Side-chain swaps in a minibinder against a DUF4351 protein

The target was a bacterial DUF4351 domain-containing protein.

Target sequence: MPYITSVERIARKEGFAQGFQEGRLEVATAFVLRLLPKRCGVLSPELLEQVQALSLEQLEDLCEALLDFADVQDLEDWLNQQ

Starting binder sequence: MSPVEQMKEVIEEAKGMNYEELKKNFRRIMNRYQELLEKVARESGDLEKGKELVAEHLKALAEVIEEGFEAKKAAAQ

Modelled complex:
């Protein structure tokens, strides 16, 4: 029992780290998708696909950058620099 | 102070900011939320509850930002 508990705790830590990264990705994605249309209007399917393909770090950077966007051209310019 | 109460303090601090102050502090606020999400998940063992709390507080933050967007848009007209 104690050995099985120890192995289970190790596996839970690895799953926790994975789940935590997925949770951060989900939250950052929801935040961006809520706010981008406010600045950029309805996003094309191509732009949505590009945004949803970003890494976690890129999405967190986008969360900050979008605060200064004025229109969809700013999003396109930002994506081209990634 | 519990991580949930600490999250509430962070969001109340953000609500006291104007849009420009929030922009300057945005990365710090987001990093703090990620730190608190990790702490809640580790202490409760319930990552889904932690995600719910962060999402609720980020929704409130997004509303402050949306108000700033609308004010900036109105001033440009």
């Amino acid at each position: 029992m104690p050995y099985i508990t120890s192995v289970e705790r190790i596996a839970r830590k690895e799953g926790f780290a994975q789940g935590f990264q997925e949770g951060r990705l989900e939250v950052a994605t929801a935040f961006v998708l809520r706010l981008l249309p406010k600045r950029c209007g309805v996003l094309s399917p191509e732009l949505l696909e590009q945004v949803q393909a970003l890494s976690l770090e890129q999405l967190e950077d986008l969360c900050e950058a979008l605060l200064d966007f004025a229109d969809v051209q700013d999003l396109e310019d930002w994506l081209n620099q990634q | 102070m519990s991580p949930v109460e600490q999250m509430k303090e962070v969001i109340e601090e953000a609500k006291g900011m104007n849009y420009e102050e929030l922009k300057k502090n945005f990365r710090r606020i987001m990093n703090r939320y990620q730190e608190l999400l990790e702490k809640v998940a580790r202490e409760s063992g319930d990552l889904e509850k932690g995600k719910e709390l962060v999402a609720e507080h980020l929704k409130a933050l997004a509303e402050v930002i949306e108000e700033g967007f609308e004010a900036k848009k109105a001033a440009a007209q």

All structures and binding outcomes here were predicted by computer, and none was measured in an experiment.

Round 1 introduced F26H+I65K into the binder, and predicted binding weakened. The binder's F26 had rested against target F31, C63, E64 and L67, and its I65 against target F31, L35 and L67. Afterward the binder could not be placed with confidence. Putting polar side chains on this largely oily patch was the likely problem, though the two swaps could not be judged separately. The starting design remained the baseline, the best design so far.

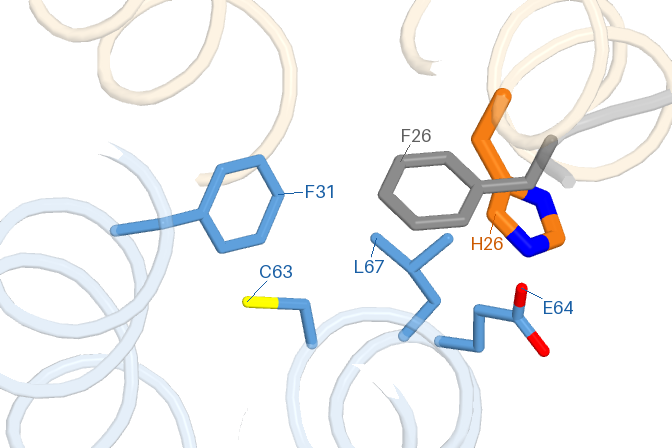
F26H beside target F31, C63, E64 and L67, with the old side chain gray, the new one orange and target residues blue. Only one of the repeated predictions is pictured each time, with dashes for its possible hydrogen bonds; a bond that most other predictions lack is treated as absent in the text.

Round 2 made R27Y, and binding was expected to be better. Arginine had formed salt bridges with target D61 and E64, whereas tyrosine lay against E64 and hydrogen-bonded to it. Contacts shifted elsewhere too: binder K51 reached target E26, while binder A41 left target F16. Exposed salt bridges compete with water and can be worth less than they look, but the contacts did not clearly explain the gain. R27Y entered the baseline.

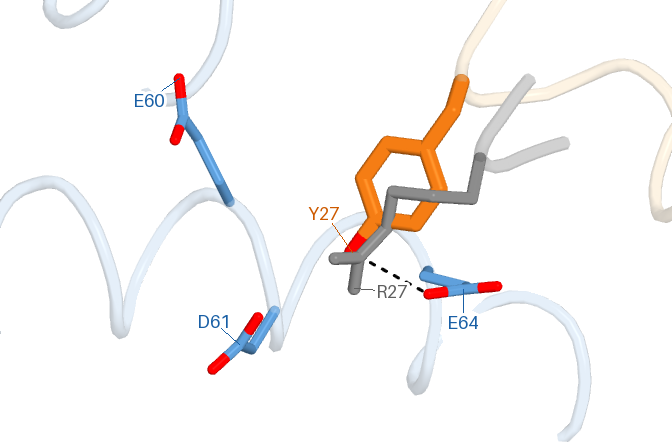
R27Y with target E60, D61 and E64.

What M30Q+R42E did in round 3 was sharply reduce predicted binding. Binder M30 had touched target F31, and binder R42 had leaned on target F16. The variant had no reliable placement. Both old side chains could offer an aromatic ring a long, flexible surface, which a polar amide and a shorter acid may have replaced poorly. Neither swap was kept.

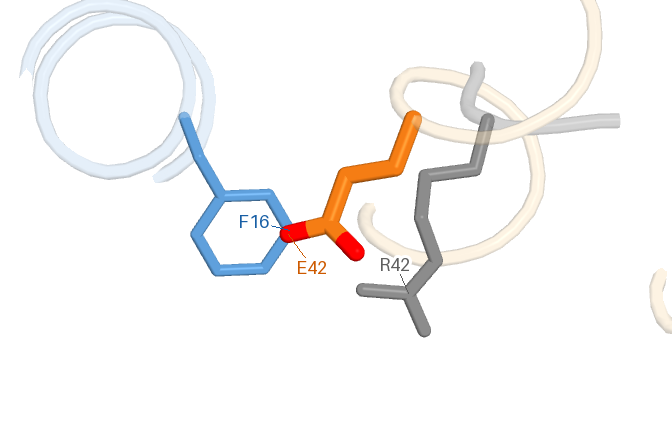
R42E near target F16, with the variant laid onto the earlier design's pose.

The I65V+K72E variant of round 4 was predicted to bind about as strongly as the baseline. Valine touched target L35 where isoleucine had touched F31. Binder K72 had lacked a steady partner, and glutamate there formed a salt bridge with target R39. Other contacts came and went, so gains and losses may have cancelled. The baseline stayed as it was.

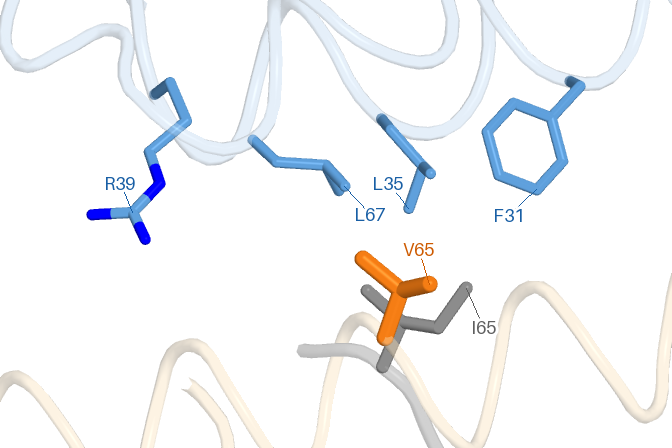
I65V among target F31, L35, R39 and L67.

In round 5, the effect of L37A+V54L was to improve predicted binding. Binder V54 had only grazed target V27, but the longer leucine reached F20, R24 and V27. Binder position 37 shrank and exchanged its contact with target G23 for one with F20. Trimming one binder helix while building out its neighbor may have let the surfaces fit more closely. Both swaps were carried forward, with the credit undivided.

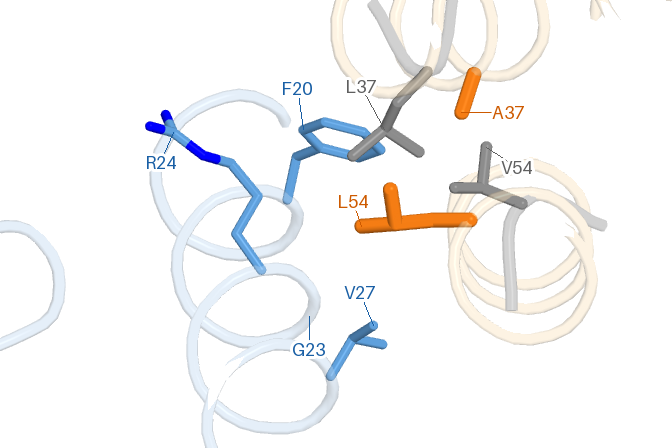
V54L and L37A with target F20, G23, R24 and V27, the old binder laid onto the new pose.

Round 6 tried F26L+L47I, and the computed verdict was a weaker binder. Leucine at binder position 26 still met target C63, E64 and L67 but lost F31. Isoleucine at 47 kept the same target neighbors, F16, G19 and F20. The lost contact between aromatic rings was a plausible cause, although binder L54 also slipped off target F20. The pair was dropped.

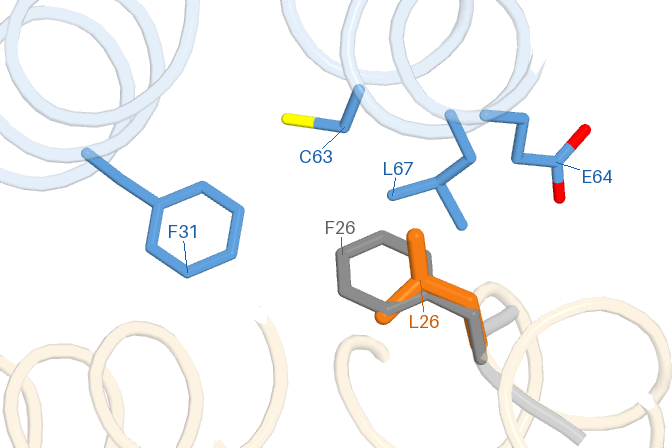
F26L with target F31, C63, E64 and L67.

When round 7 introduced K23Y, predicted binding weakened greatly. The lysine had lain along target L67 and D68 and paired its positive tip with D68. With tyrosine, no dependable bound arrangement emerged. A bulky, neutral ring could not supply that salt bridge and may also have fitted badly. The baseline kept K23.

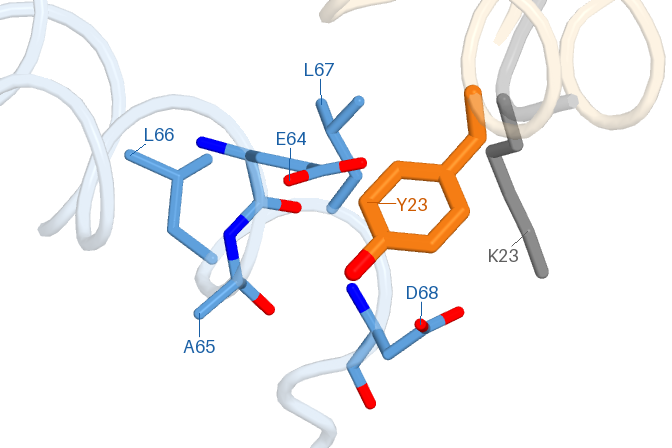
K23Y near target E64 through D68, with the variant laid onto the earlier design's pose.

With M30Q+L58F made in round 8, binding was expected to be comparable. Binder L58 had touched only target V27, and phenylalanine extended to A28 and F31 as well. Meanwhile, binder M30 had rested on target E60, but glutamine merely brushed E60 and C63. Either both swaps mattered little or one offset the other, and the baseline was unchanged.

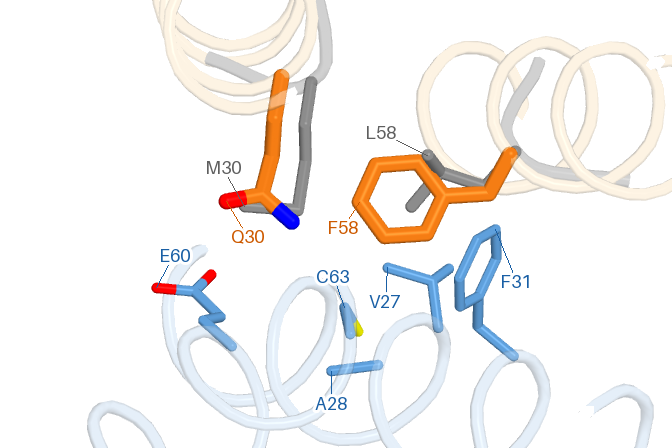
L58F and M30Q with target V27, A28, F31, E60 and C63.

What I65F did in round 9 was reduce modelled binding. Isoleucine had nestled among target F31, L35 and L67, while phenylalanine retained only L67, and binder L54 lost target V27. The ring was presumably too large or rigid for this spot, where being hydrophobic was not enough. The swap was discarded.

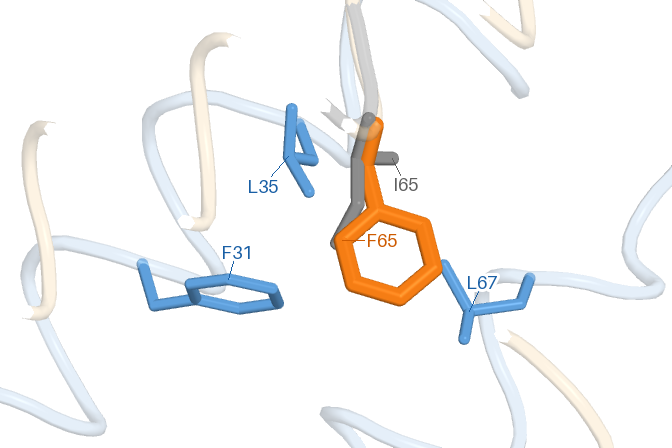
I65F among target F31, L35 and L67.

The L58F variant of round 10 was predicted to bind more strongly. The ring preserved leucine's contact with target V27 and added F31, plausibly covering more of the oily surface. Round 8 had begun from the same baseline, so the comparison suggested that M30Q had cancelled this benefit there. L58F joined the baseline.

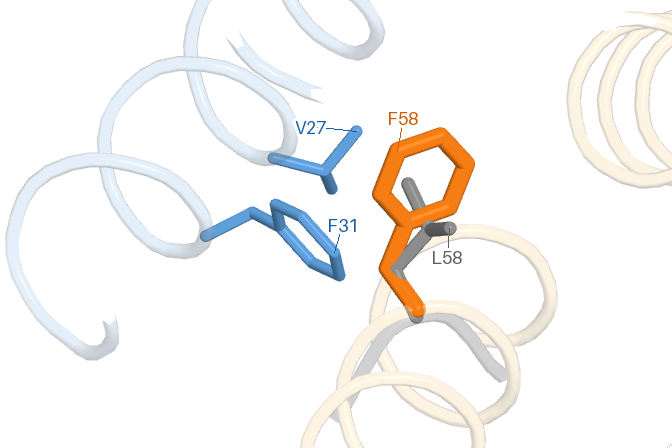
L58F beside target V27 and F31.

In round 11, the effect of E66F was a large fall in predicted binding. Glutamate had formed a salt bridge with target R34 while lying against R34, L35 and K38. Phenylalanine touched only K38, and binder L61 lost target F31. This positively charged stretch of the target seemed to need an acid far more than another ring, and the binder kept E66.

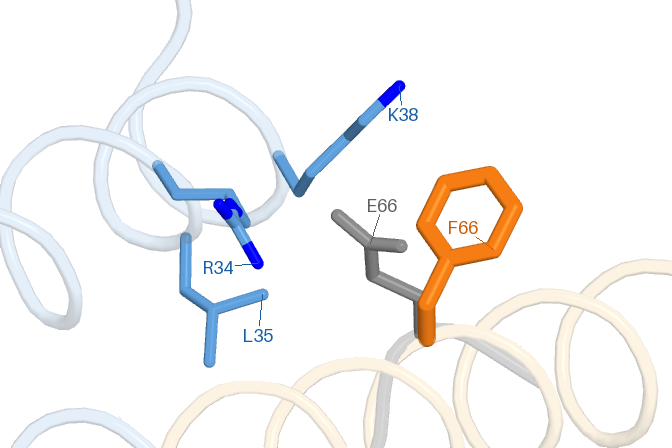
E66F with target R34, L35 and K38.

Round 12 tried K51R, and the computed verdict was an equivalent binder. Lysine had touched target G23. Arginine did so too, and added contact with target E22, a hydrogen bond to the G19 backbone and a salt bridge with E26. The cost of stripping water from these groups and holding a flexible side chain still may have consumed the gain. The swap was not kept.

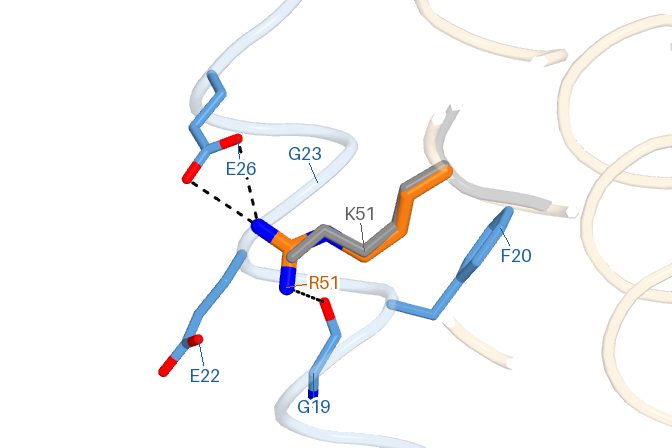
K51R with target G19, F20, E22, G23 and E26.

When round 13 introduced F26L+A37P, predicted binding weakened. Leucine at binder position 26 held on to target E64 and L67 but lost F31 and C63. Proline touched target F20 as alanine had, though it lacks the backbone hydrogen that a helix uses for bonding. Either swap could have hurt, and the loss of target F31 echoed round 6. Both were dropped.

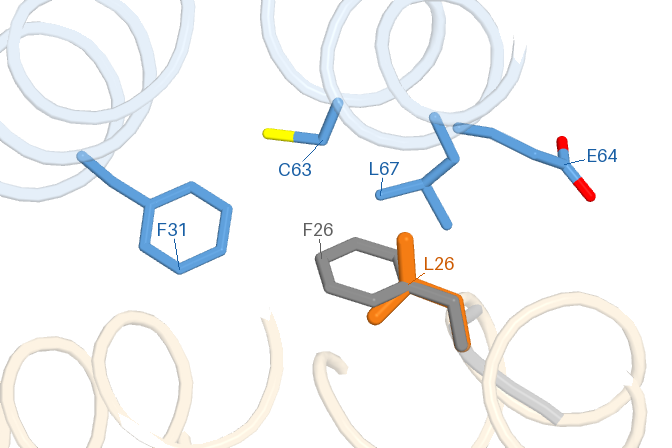
F26L beside target F31, C63, E64 and L67.

With Y19F+I65V made in round 14, binding was expected to be better. Binder Y19 had hydrogen-bonded to the backbone of target L67, and phenylalanine made a nonpolar contact with that residue instead. Valine at 65 kept target L35 and L67 but gave up F31. Elsewhere, binder F69 gained target L67, and binder K72 no longer sat near the like charge of target R39. A snugger fit around target L67 may have helped, but neither swap was tested alone. Both entered the baseline.

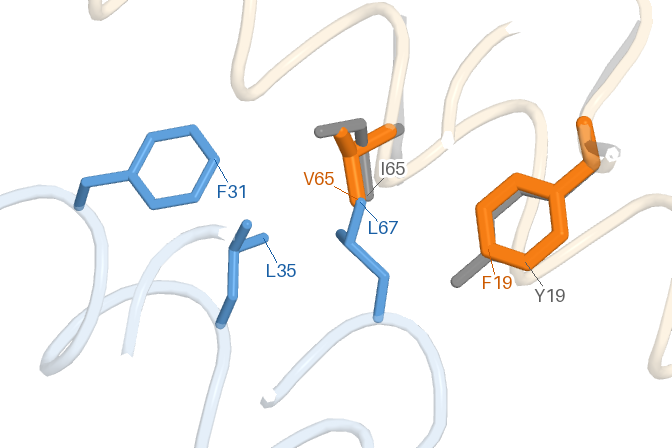
I65V and Y19F with target F31, L35 and L67.

What K39E did in round 15 was leave predicted binding about as it was. Neither lysine nor glutamate at this binder position had a steady contact with the target, which probably explained why reversing the charge mattered so little. The baseline kept its lysine.

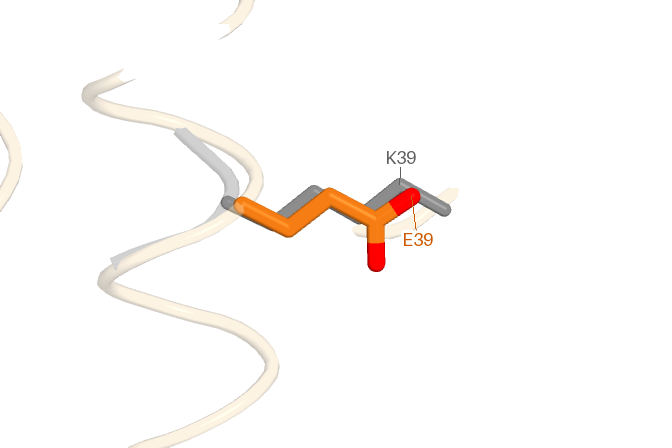
K39E, with no target residue close enough to be drawn.

The Y27R+K72E variant of round 16 was predicted to bind more strongly. Binder Y27 had lain against target D61 and E64, hydrogen-bonding to D61. The restored arginine formed salt bridges with both and also touched target E60. At binder position 72, glutamate paired with target R39 where lysine had had no steady partner. Matching charges at both sites was a reasonable explanation. Yet tyrosine had outranked arginine in round 2, and K72E had been part of a neutral pair in round 4, so their value may have depended on the surrounding design. Both swaps were carried forward.

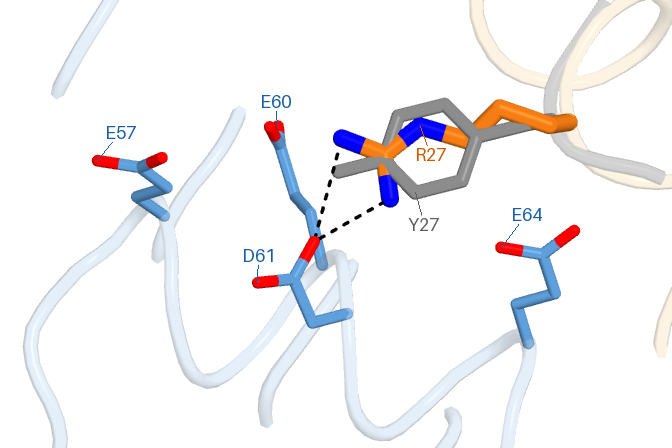
Y27R with target E57, E60, D61 and E64.

In round 17, R42L had little effect on predicted binding. Leucine leaned on target F16 just as arginine had, while binder R27 lost some contact with target E64. The result suggested that binder position 42 served mainly as a nonpolar surface and did not need its positive charge. The baseline was unchanged.

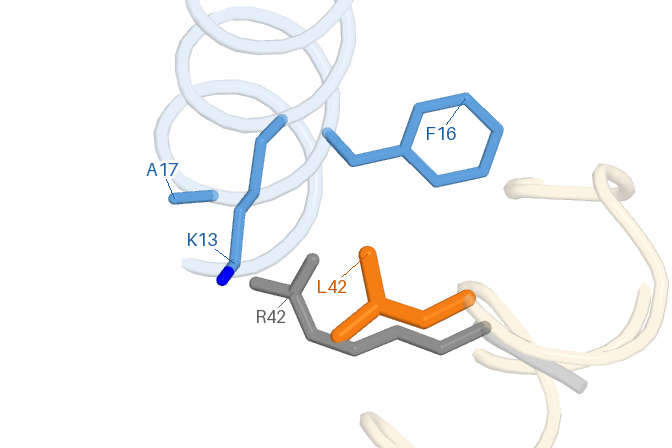
R42L near target K13, F16 and A17.

Round 18 tried F69D, and the computed verdict was a weaker binder. Phenylalanine had covered target L35, K38 and R39. Aspartate traded that coverage for a salt bridge with R39, while binder E72 lost its own bridge to the same arginine. The swap apparently sacrificed packing only to move an existing charge pair, and it was discarded.

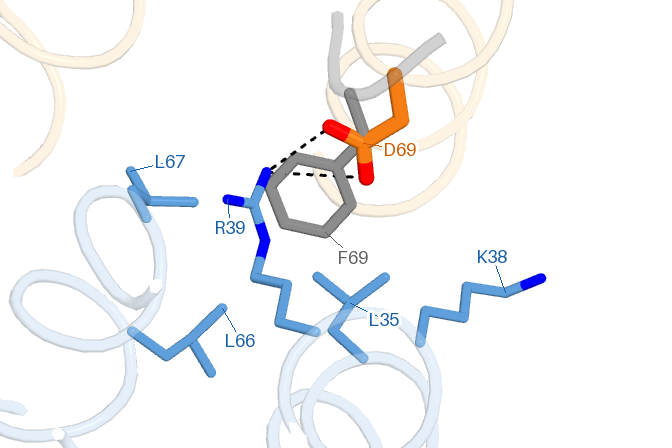
F69D with target L35, K38, R39, L66 and L67.

The best design overall was the baseline set in round 16, which differed from the start by Y19F+L37A+V54L+L58F+I65V+K72E. It was predicted to bind far better than the starting design, with a confidently modelled interface.

Final binder sequence: MSPVEQMKEVIEEAKGMNFEELKKNFRRIMNRYQELAEKVARESGDLEKGKELLAEHFKALAEVVEEGFEAEKAAAQ

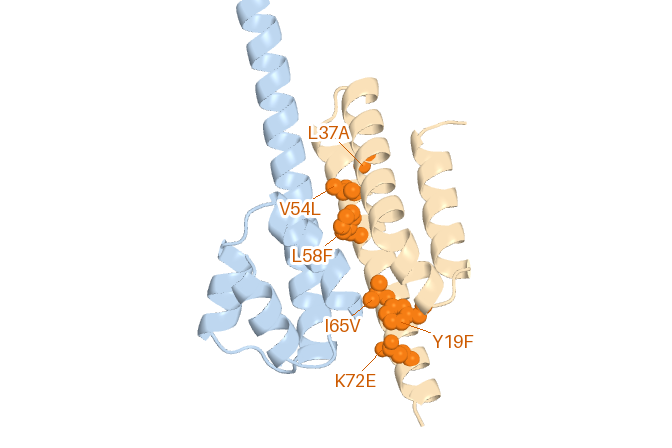
The whole final complex, with the target pale blue, the binder pale orange and side chains that differ from the start as orange spheres.

Taken together, the predictions favored a well-fitted hydrophobic center over target V27, F31, L35 and L67. On the binder, that meant phenylalanine at 26, 58 and 69 and a compact branched residue, valine or isoleucine, at 65. Phenylalanine at 19 was favored in company with V65. Toward target F16 and F20, the preferred binder combined a small residue at 37 with leucine at 54, and either arginine or leucine served at 42.

Around that center, the predictions favored complementary charges: binder K23 against target D68, binder E66 against target R34 and K38, and, as a pair in the final setting, binder R27 against target D61 and E64 with binder E72 against target R39. They strongly disfavored aromatic replacements at binder positions 23 and 66, and also disfavored phenylalanine at 65, aspartate at 69 and probably glutamine at 30. Pairs that removed the binder's F26, or included lysine at 65, proline at 37 or glutamate at 42, also fared poorly, though the blame could not be assigned singly. Extra polar contacts at binder position 51 and a charge reversal at 39 brought no predicted gain.